Student: The target is a type II toxin-antitoxin system RelE/ParE family toxin from bacteria: MMASNLIWEEEAIDDRADYFEWLYQQNPKAAEDADQYIEDTVDLLIENPFLGKDSEIVSGVRVLIIKGLSLNVYYQEGHGTVKVLRVLHQSRNIAKLI

The starting nanobody, numbered sequentially along its chain, is: QVQLQESGGGLVQAGGSLRLSCTASGRTRSTKYIGWFRQAPGKDREFVAAIRWRGSSTDNAGSVKGRFTISRDNAKNTVYLQMNSLKPEDTAVYYCAALILGRPVIESLYEYWGQGTQVTVSS

Backbone model:
Amino acid sequence: MMASNLIWEEEAIDDRADYFEWLYQQNPKAAEDADQYIEDTVDLLIENPFLGKDSEIVSGVRVLIIKGLSLNVYYQEGHGTVKVLRVLHQSRNIAKLI
Amino acid sequence: QVQLQESGGGLVQAGGSLRLSCTASGRTRSTKYIGWFRQAPGKDREFVAAIRWRGSSTDNAGSVKGRFTISRDNAKNTVYLQMNSLKPEDTAVYYCAALILGRPVIESLYEYWGQGTQVTVSS
């Protein structure tokens, strides 16, 4: 089943910008590559909204793991829309962030 | 909520140069690319060039490759389009735009647009 729409919430865009700025200070090329990889991986949710797993912590939220970057994409799926809520390092305590 | 203001347009002789500026304000940290588009009279708007808001990646349309250079001054939140070897065919209204997500050459993905600045290249 495909989604008809994929939306990034403002906080998720901010999370992405924060990660980019942090990585850019260390390795500008890696930051640009990683940012593109995040976007491409999230775009897979258009073709398969259930690619991530159900969150164990927040009901109605799914988690797509971006391997190699230690990032989790938290999103909801409903009514043909995928809504990207947060993009957070896997060590973060998401119960207070969502 | 990015606001964009172009400047630097004007009248120039063929073979001449102009530098356009695009100053961004508001919530700029989430911007992926700043791009330039142009629309000549009676034609569709077309992609010219884009630069990553943070980073070094650029993209140029084939028709301007080698003549136009895009650059950025982070301290001033400003993107520049240096236009050299101008031709009458470059006459257009030039717009800057901000892309939050997607590919920089795809006009329909740009969410925020400036008002445009006229560039006129005389023979």

Tutor: Every structure and effect described here comes from a computed prediction rather than a measurement.

Student: Is K32W predicted to let the binder engage the target more strongly?

Tutor: No, far less strongly. The binder's Lys32, in CDR1, forms a salt bridge with target Glu39 and a hydrogen bond to Gln36, despite the like charge of Arg16 nearby. With tryptophan, no reliable pose emerges. This polar spot probably needs the charge, or cannot fit the ring.

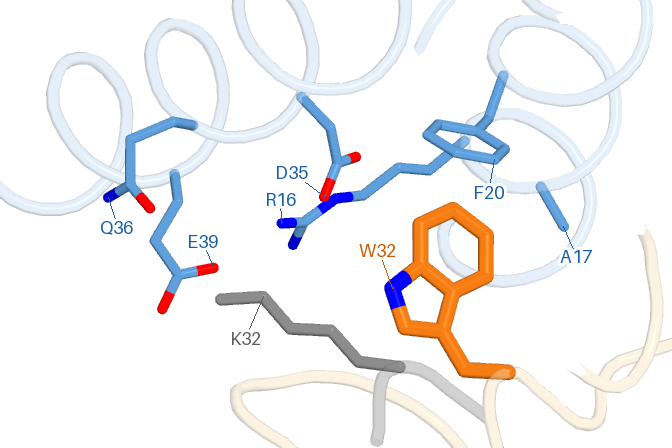
K32W near target Arg16, Gln36 and Glu39, with the old side chain gray, the new one orange and target residues blue. In every panel, a dashed line is a polar contact in that particular model; the text follows the consensus of the predictions, so the two can differ.

Student: Is G55L a predicted gain, a loss or neutral for binding?

Tutor: A large loss. Gly55, in CDR2, only grazes target Tyr24 and Glu32, yet leucine leaves the placement uncertain. The loop may depend on glycine's small size or backbone freedom.

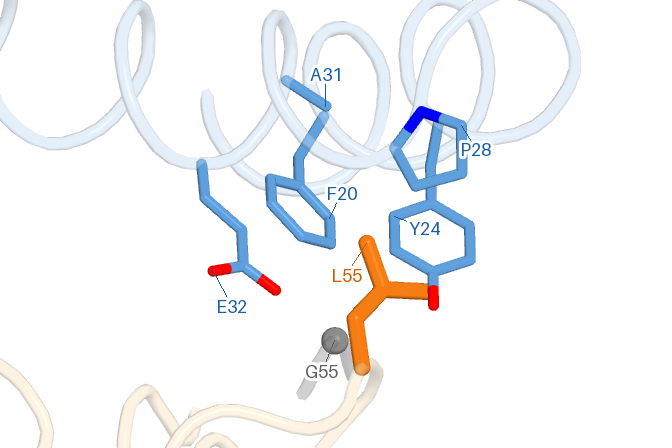
G55L laid onto the earlier pose, near target Tyr24, Pro28 and Glu32.

Student: What's the predicted binding verdict on S57Y?

Tutor: Unfavorable: weaker binding. Ser57, also in CDR2, hydrogen-bonds to target Glu32. Tyrosine gives no dependable pose, perhaps because its hydroxyl sits too far out to replace serine's.

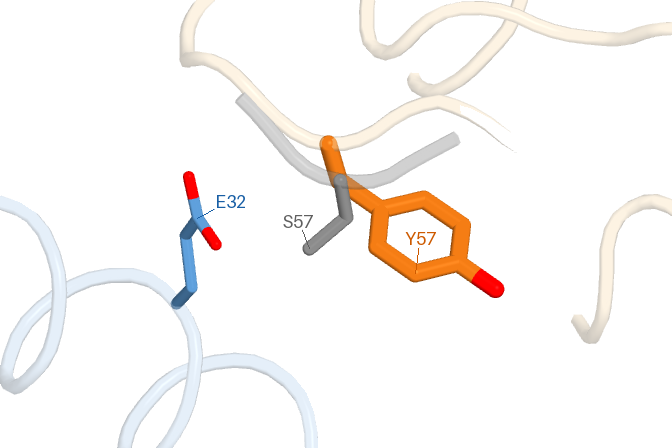
S57Y beside target Glu32.

Student: Is S57E likely to harm binding?

Tutor: Yes, it is predicted to be harmful. Glutamate makes a backbone hydrogen bond to target Glu32, but replaces serine's hydroxyl with a negative charge beside that acid. Repulsion plausibly outweighs the new packing of binder Arg54 against target Glu21.

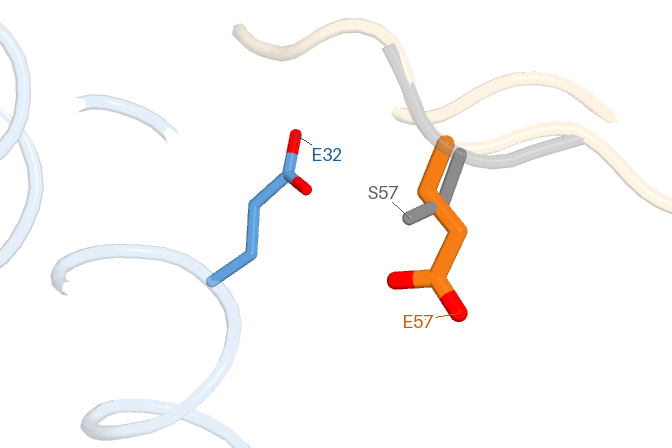
S57E beside target Glu32.

Student: Should we expect G55P+G102K to engage the target more strongly?

Tutor: No, much less strongly, and the pose is unresolved. Gly102, in CDR3, has a backbone hydrogen bond to target Glu39. Lysine might seem suited to that acid, but proline simultaneously stiffens CDR2, so neither swap can be judged alone.

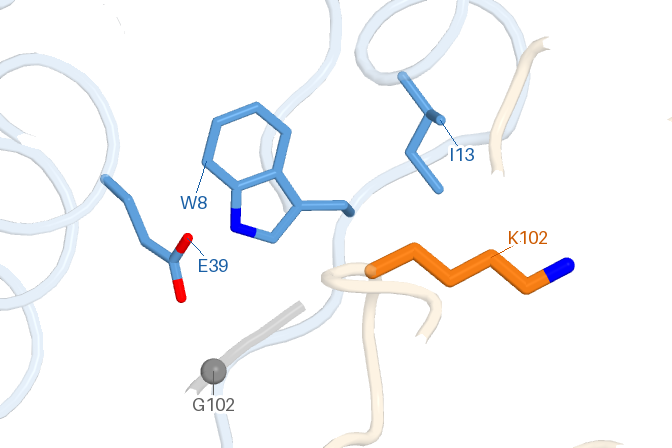
G102K laid onto the earlier pose, near target Trp8, Ile13 and Glu39.

Student: How would you label R52V: gain, loss or neutral?

Tutor: A large predicted loss. Arg52, in CDR2, lies against target Glu32 and forms a salt bridge with Asp35. Valine has neither the reach nor the charge for that, and the model finds no convincing arrangement.

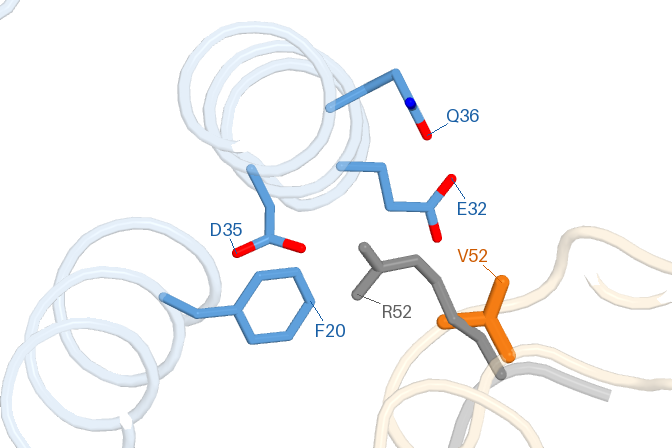
R52V near target Glu32, Asp35 and Gln36.

Student: And the verdict on R52N?

Tutor: Unfavorable: much weaker predicted binding, again without a reliable pose. Asparagine can hydrogen-bond, but is short and neutral. Together with valine, it suggests that target Asp35 calls for a long, positive partner.

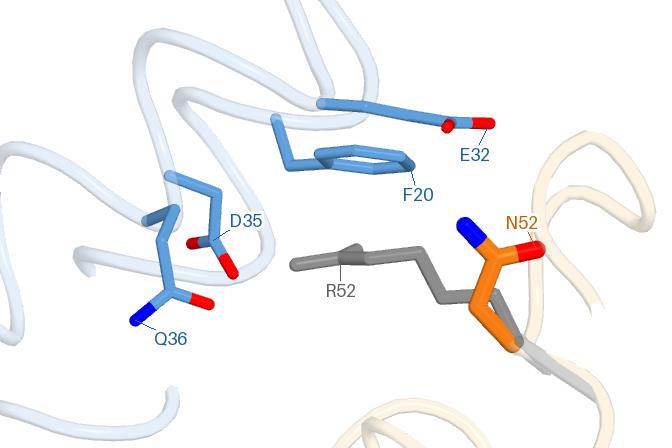
R52N laid onto the earlier pose, near target Glu32, Asp35 and Gln36.

Student: Is T31I+V105R likely to be harmful to binding?

Tutor: No, the prediction is that it helps, and this variant becomes the parent sequence. Neither position 31 in CDR1 nor 105 in CDR3 touches the target consistently, before or after. The contacts don't explain the gain or show which swap is responsible.

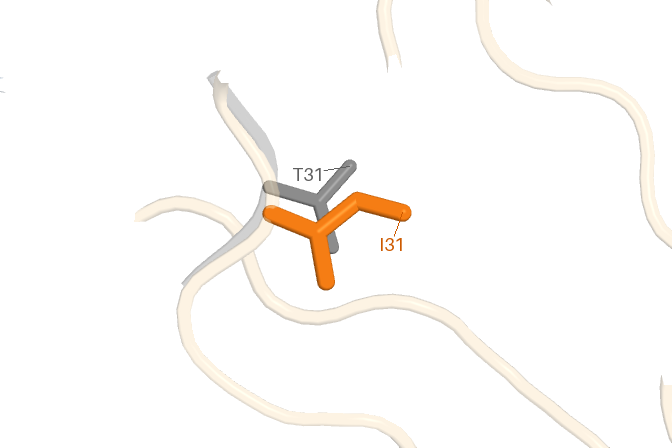
T31I, with no target residue close enough to draw.

Student: Does L99M make the modelled binder engage more strongly?

Tutor: No, about as strongly, so the parent sequence keeps Leu99. Neither hydrophobic side chain makes lasting target contact from this CDR3 position. Elsewhere, binder Leu101 gains packing on target Glu39, while Arg52 settles against target Asp35 but nears the positive Arg16.

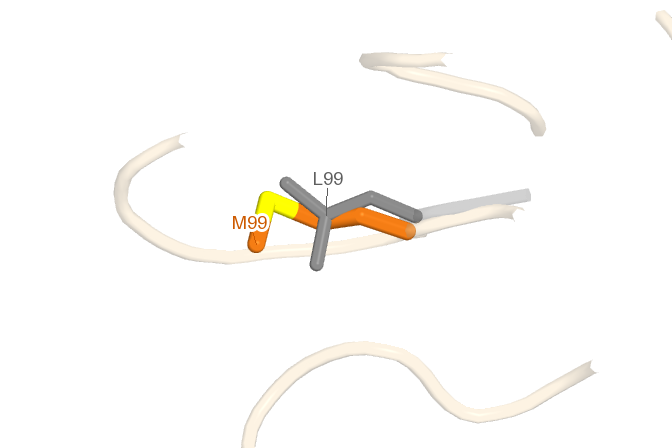
L99M, with no target residue close enough to draw.

Student: Gain, loss or neutral for R54V?

Tutor: A predicted loss. In the parent sequence, Arg54 of CDR2 rests on target Phe20 and Glu21 and forms a salt bridge with the latter. Valine keeps the packing but loses the bridge, and binder Ser56 loses its backbone hydrogen bond to target Glu32. Packing alone seems insufficient here.

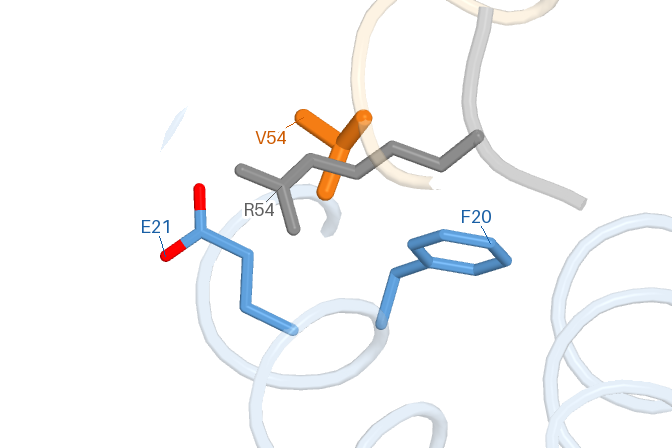
R54V near target Phe20 and Glu21.

Student: What's the binding verdict on S56I?

Tutor: Favorable: stronger predicted binding, so it joins the parent sequence. Isoleucine keeps serine's backbone hydrogen bond to target Glu32 and adds nonpolar contact with Pro28. Binder Ser57 gains a backbone bond to that same glutamate and Leu101 meets target Glu39, though Arg54 leaves target Phe20. CDR2 may simply sit more snugly.

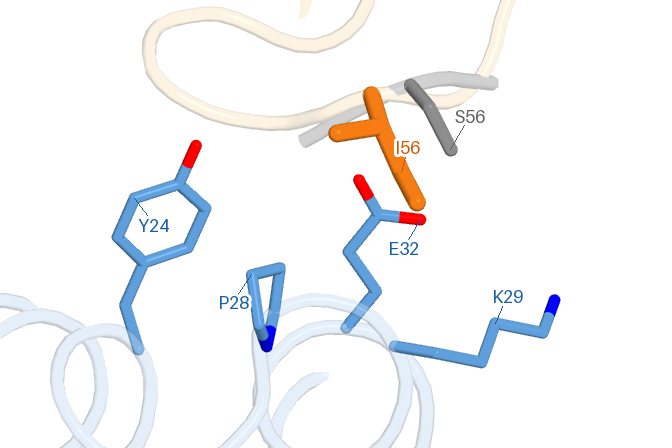
S56I near target Tyr24, Pro28 and Glu32.

Student: Is S30I expected to harm binding?

Tutor: No, it is likely beneficial, and it is carried forward too. Ser30, in CDR1, only brushes target Ile13. Isoleucine packs against it, a natural hydrophobic pairing, and makes a backbone hydrogen bond to target Arg16. Binder Arg29 regains a salt bridge with target Asp14, and Arg54 settles on target Phe20 and Tyr24. Binder Arg27 and Ile56 lose their packing on target Glu10 and Pro28, respectively.

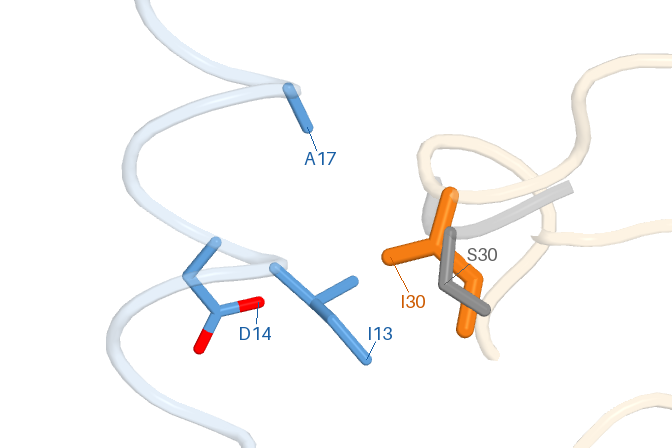
S30I near target Ile13, Asp14 and Ala17.

Student: Will R29L+S57K strengthen engagement in the prediction?

Tutor: No, it weakens it greatly, leaving no trustworthy pose. Arg29, in CDR1, forms salt bridges with target Asp14, Asp18 and Glu21, which leucine cannot do. Lysine meanwhile removes the Ser57 hydroxyl beside target Glu32. Either swap could contribute.

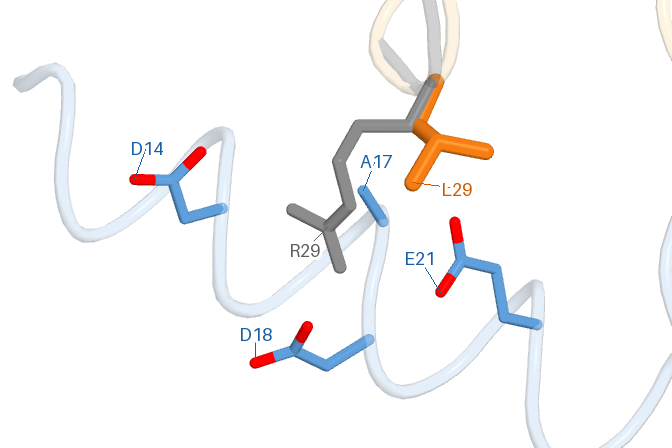
R29L laid onto the earlier pose, near target Asp14, Asp18 and Glu21.

Student: Which label fits G55N: gain, loss or neutral?

Tutor: A large predicted loss. Asparagine still skims target Glu32 but no longer Tyr24, and binder Ile30 loses its backbone bond to target Arg16. Those small changes hardly explain the drop, though, as with leucine, a side chain here may disturb the loop's fit.

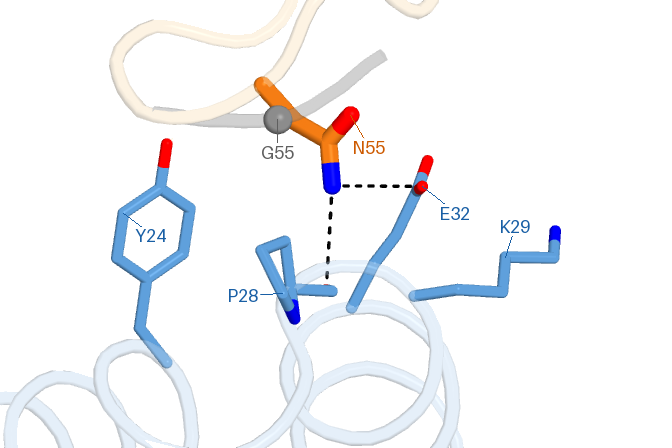
G55N near target Tyr24, Pro28 and Glu32.

Student: What verdict does R29Q get?

Tutor: Unfavorable: far weaker predicted binding, with no settled pose. Glutamine is polar and fairly long, but cannot form Arg29's salt bridges with target Asp14, Asp18 and Glu21. This swap stands alone, so it points to the positive charge as important.

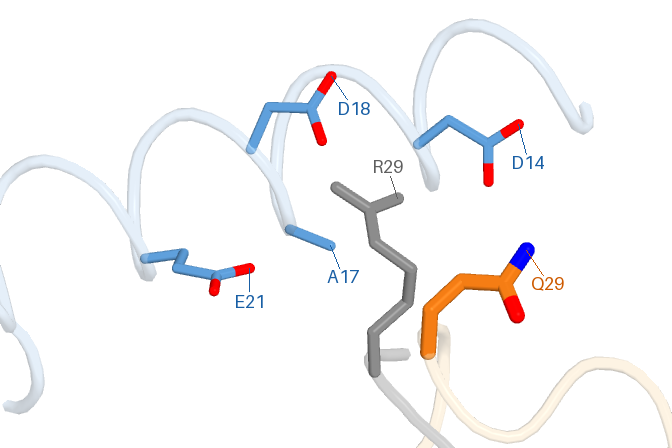
R29Q near target Asp14, Asp18 and Glu21.

Student: Is G55Y+L101I likely to hurt binding?

Tutor: Yes, severely, according to the prediction. Tyr55 packs on target Tyr24 and Glu32, with a backbone hydrogen bond to Tyr24. In CDR3, Ile101 keeps leucine's contacts with target Trp8 and Glu39 but trades Arg16 for Ile13. Binder Ile30 and Ile100 lose their backbone bonds to target Arg16, which now lies near binder Lys32's like charge, and Ile56 replaces Arg54 against target Tyr24. The new contacts apparently don't repay that rearrangement, though the swaps' effects can't be separated.

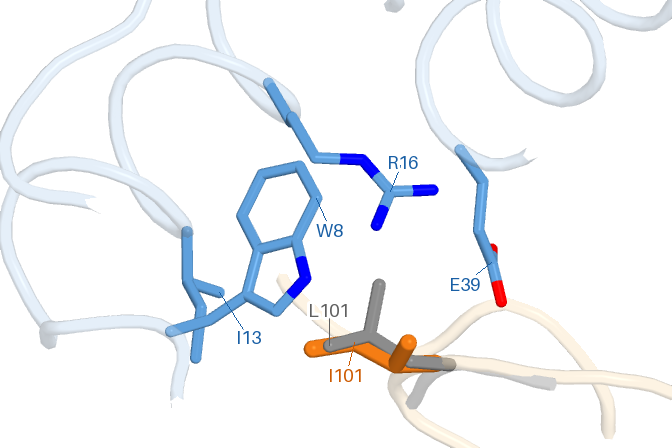
L101I near target Trp8, Ile13, Arg16 and Glu39.

Student: Which design comes out best overall?

Tutor: The one carrying S30I+T31I+S56I+V105R, with a confidently modelled interface and far stronger predicted binding than the start: QVQLQESGGGLVQAGGSLRLSCTASGRTRIIKYIGWFRQAPGKDREFVAAIRWRGISTDNAGSVKGRFTISRDNAKNTVYLQMNSLKPEDTAVYYCAALILGRPRIESLYEYWGQGTQVTVSS

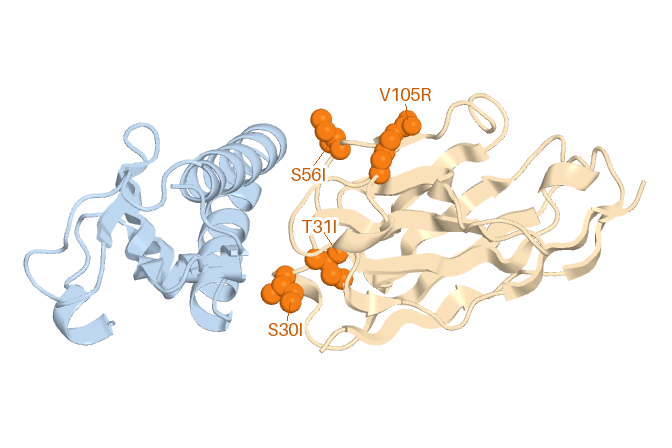
The final complex, with the target pale blue, the binder pale orange and side chains that differ from the start as orange spheres.

Student: So what does this target want from a binder?

Tutor: The predictions favor long, positive side chains facing its acidic helical surface: binder Arg29 at target Asp14, Asp18 and Glu21, Arg52 at Asp35, and Lys32 at Glu39. Binder Arg27 also pairs with target Glu10 and Asp14, though no variant tests it. Arg54, which ends up on target Phe20 and Tyr24, is preferred to valine.

They also favor hydrophobic side chains beside those charges, with binder Ile30 and Ile100 on target Ile13 and Leu101 on Trp8. Binder Ile56 and the small, polar Ser57 hold target Glu32 through hydrogen bonds, and backbone bonds to target Arg16 and Glu39 complete the interface. Ile31 and Arg105 help as a pair, for reasons unknown.

They disfavor neutral replacements at binder positions 29, 32, 52 and 54, and a bulky or acidic residue at 57. They also favor keeping Gly55: it scarcely touches the target, yet every variant that replaces it fares much worse.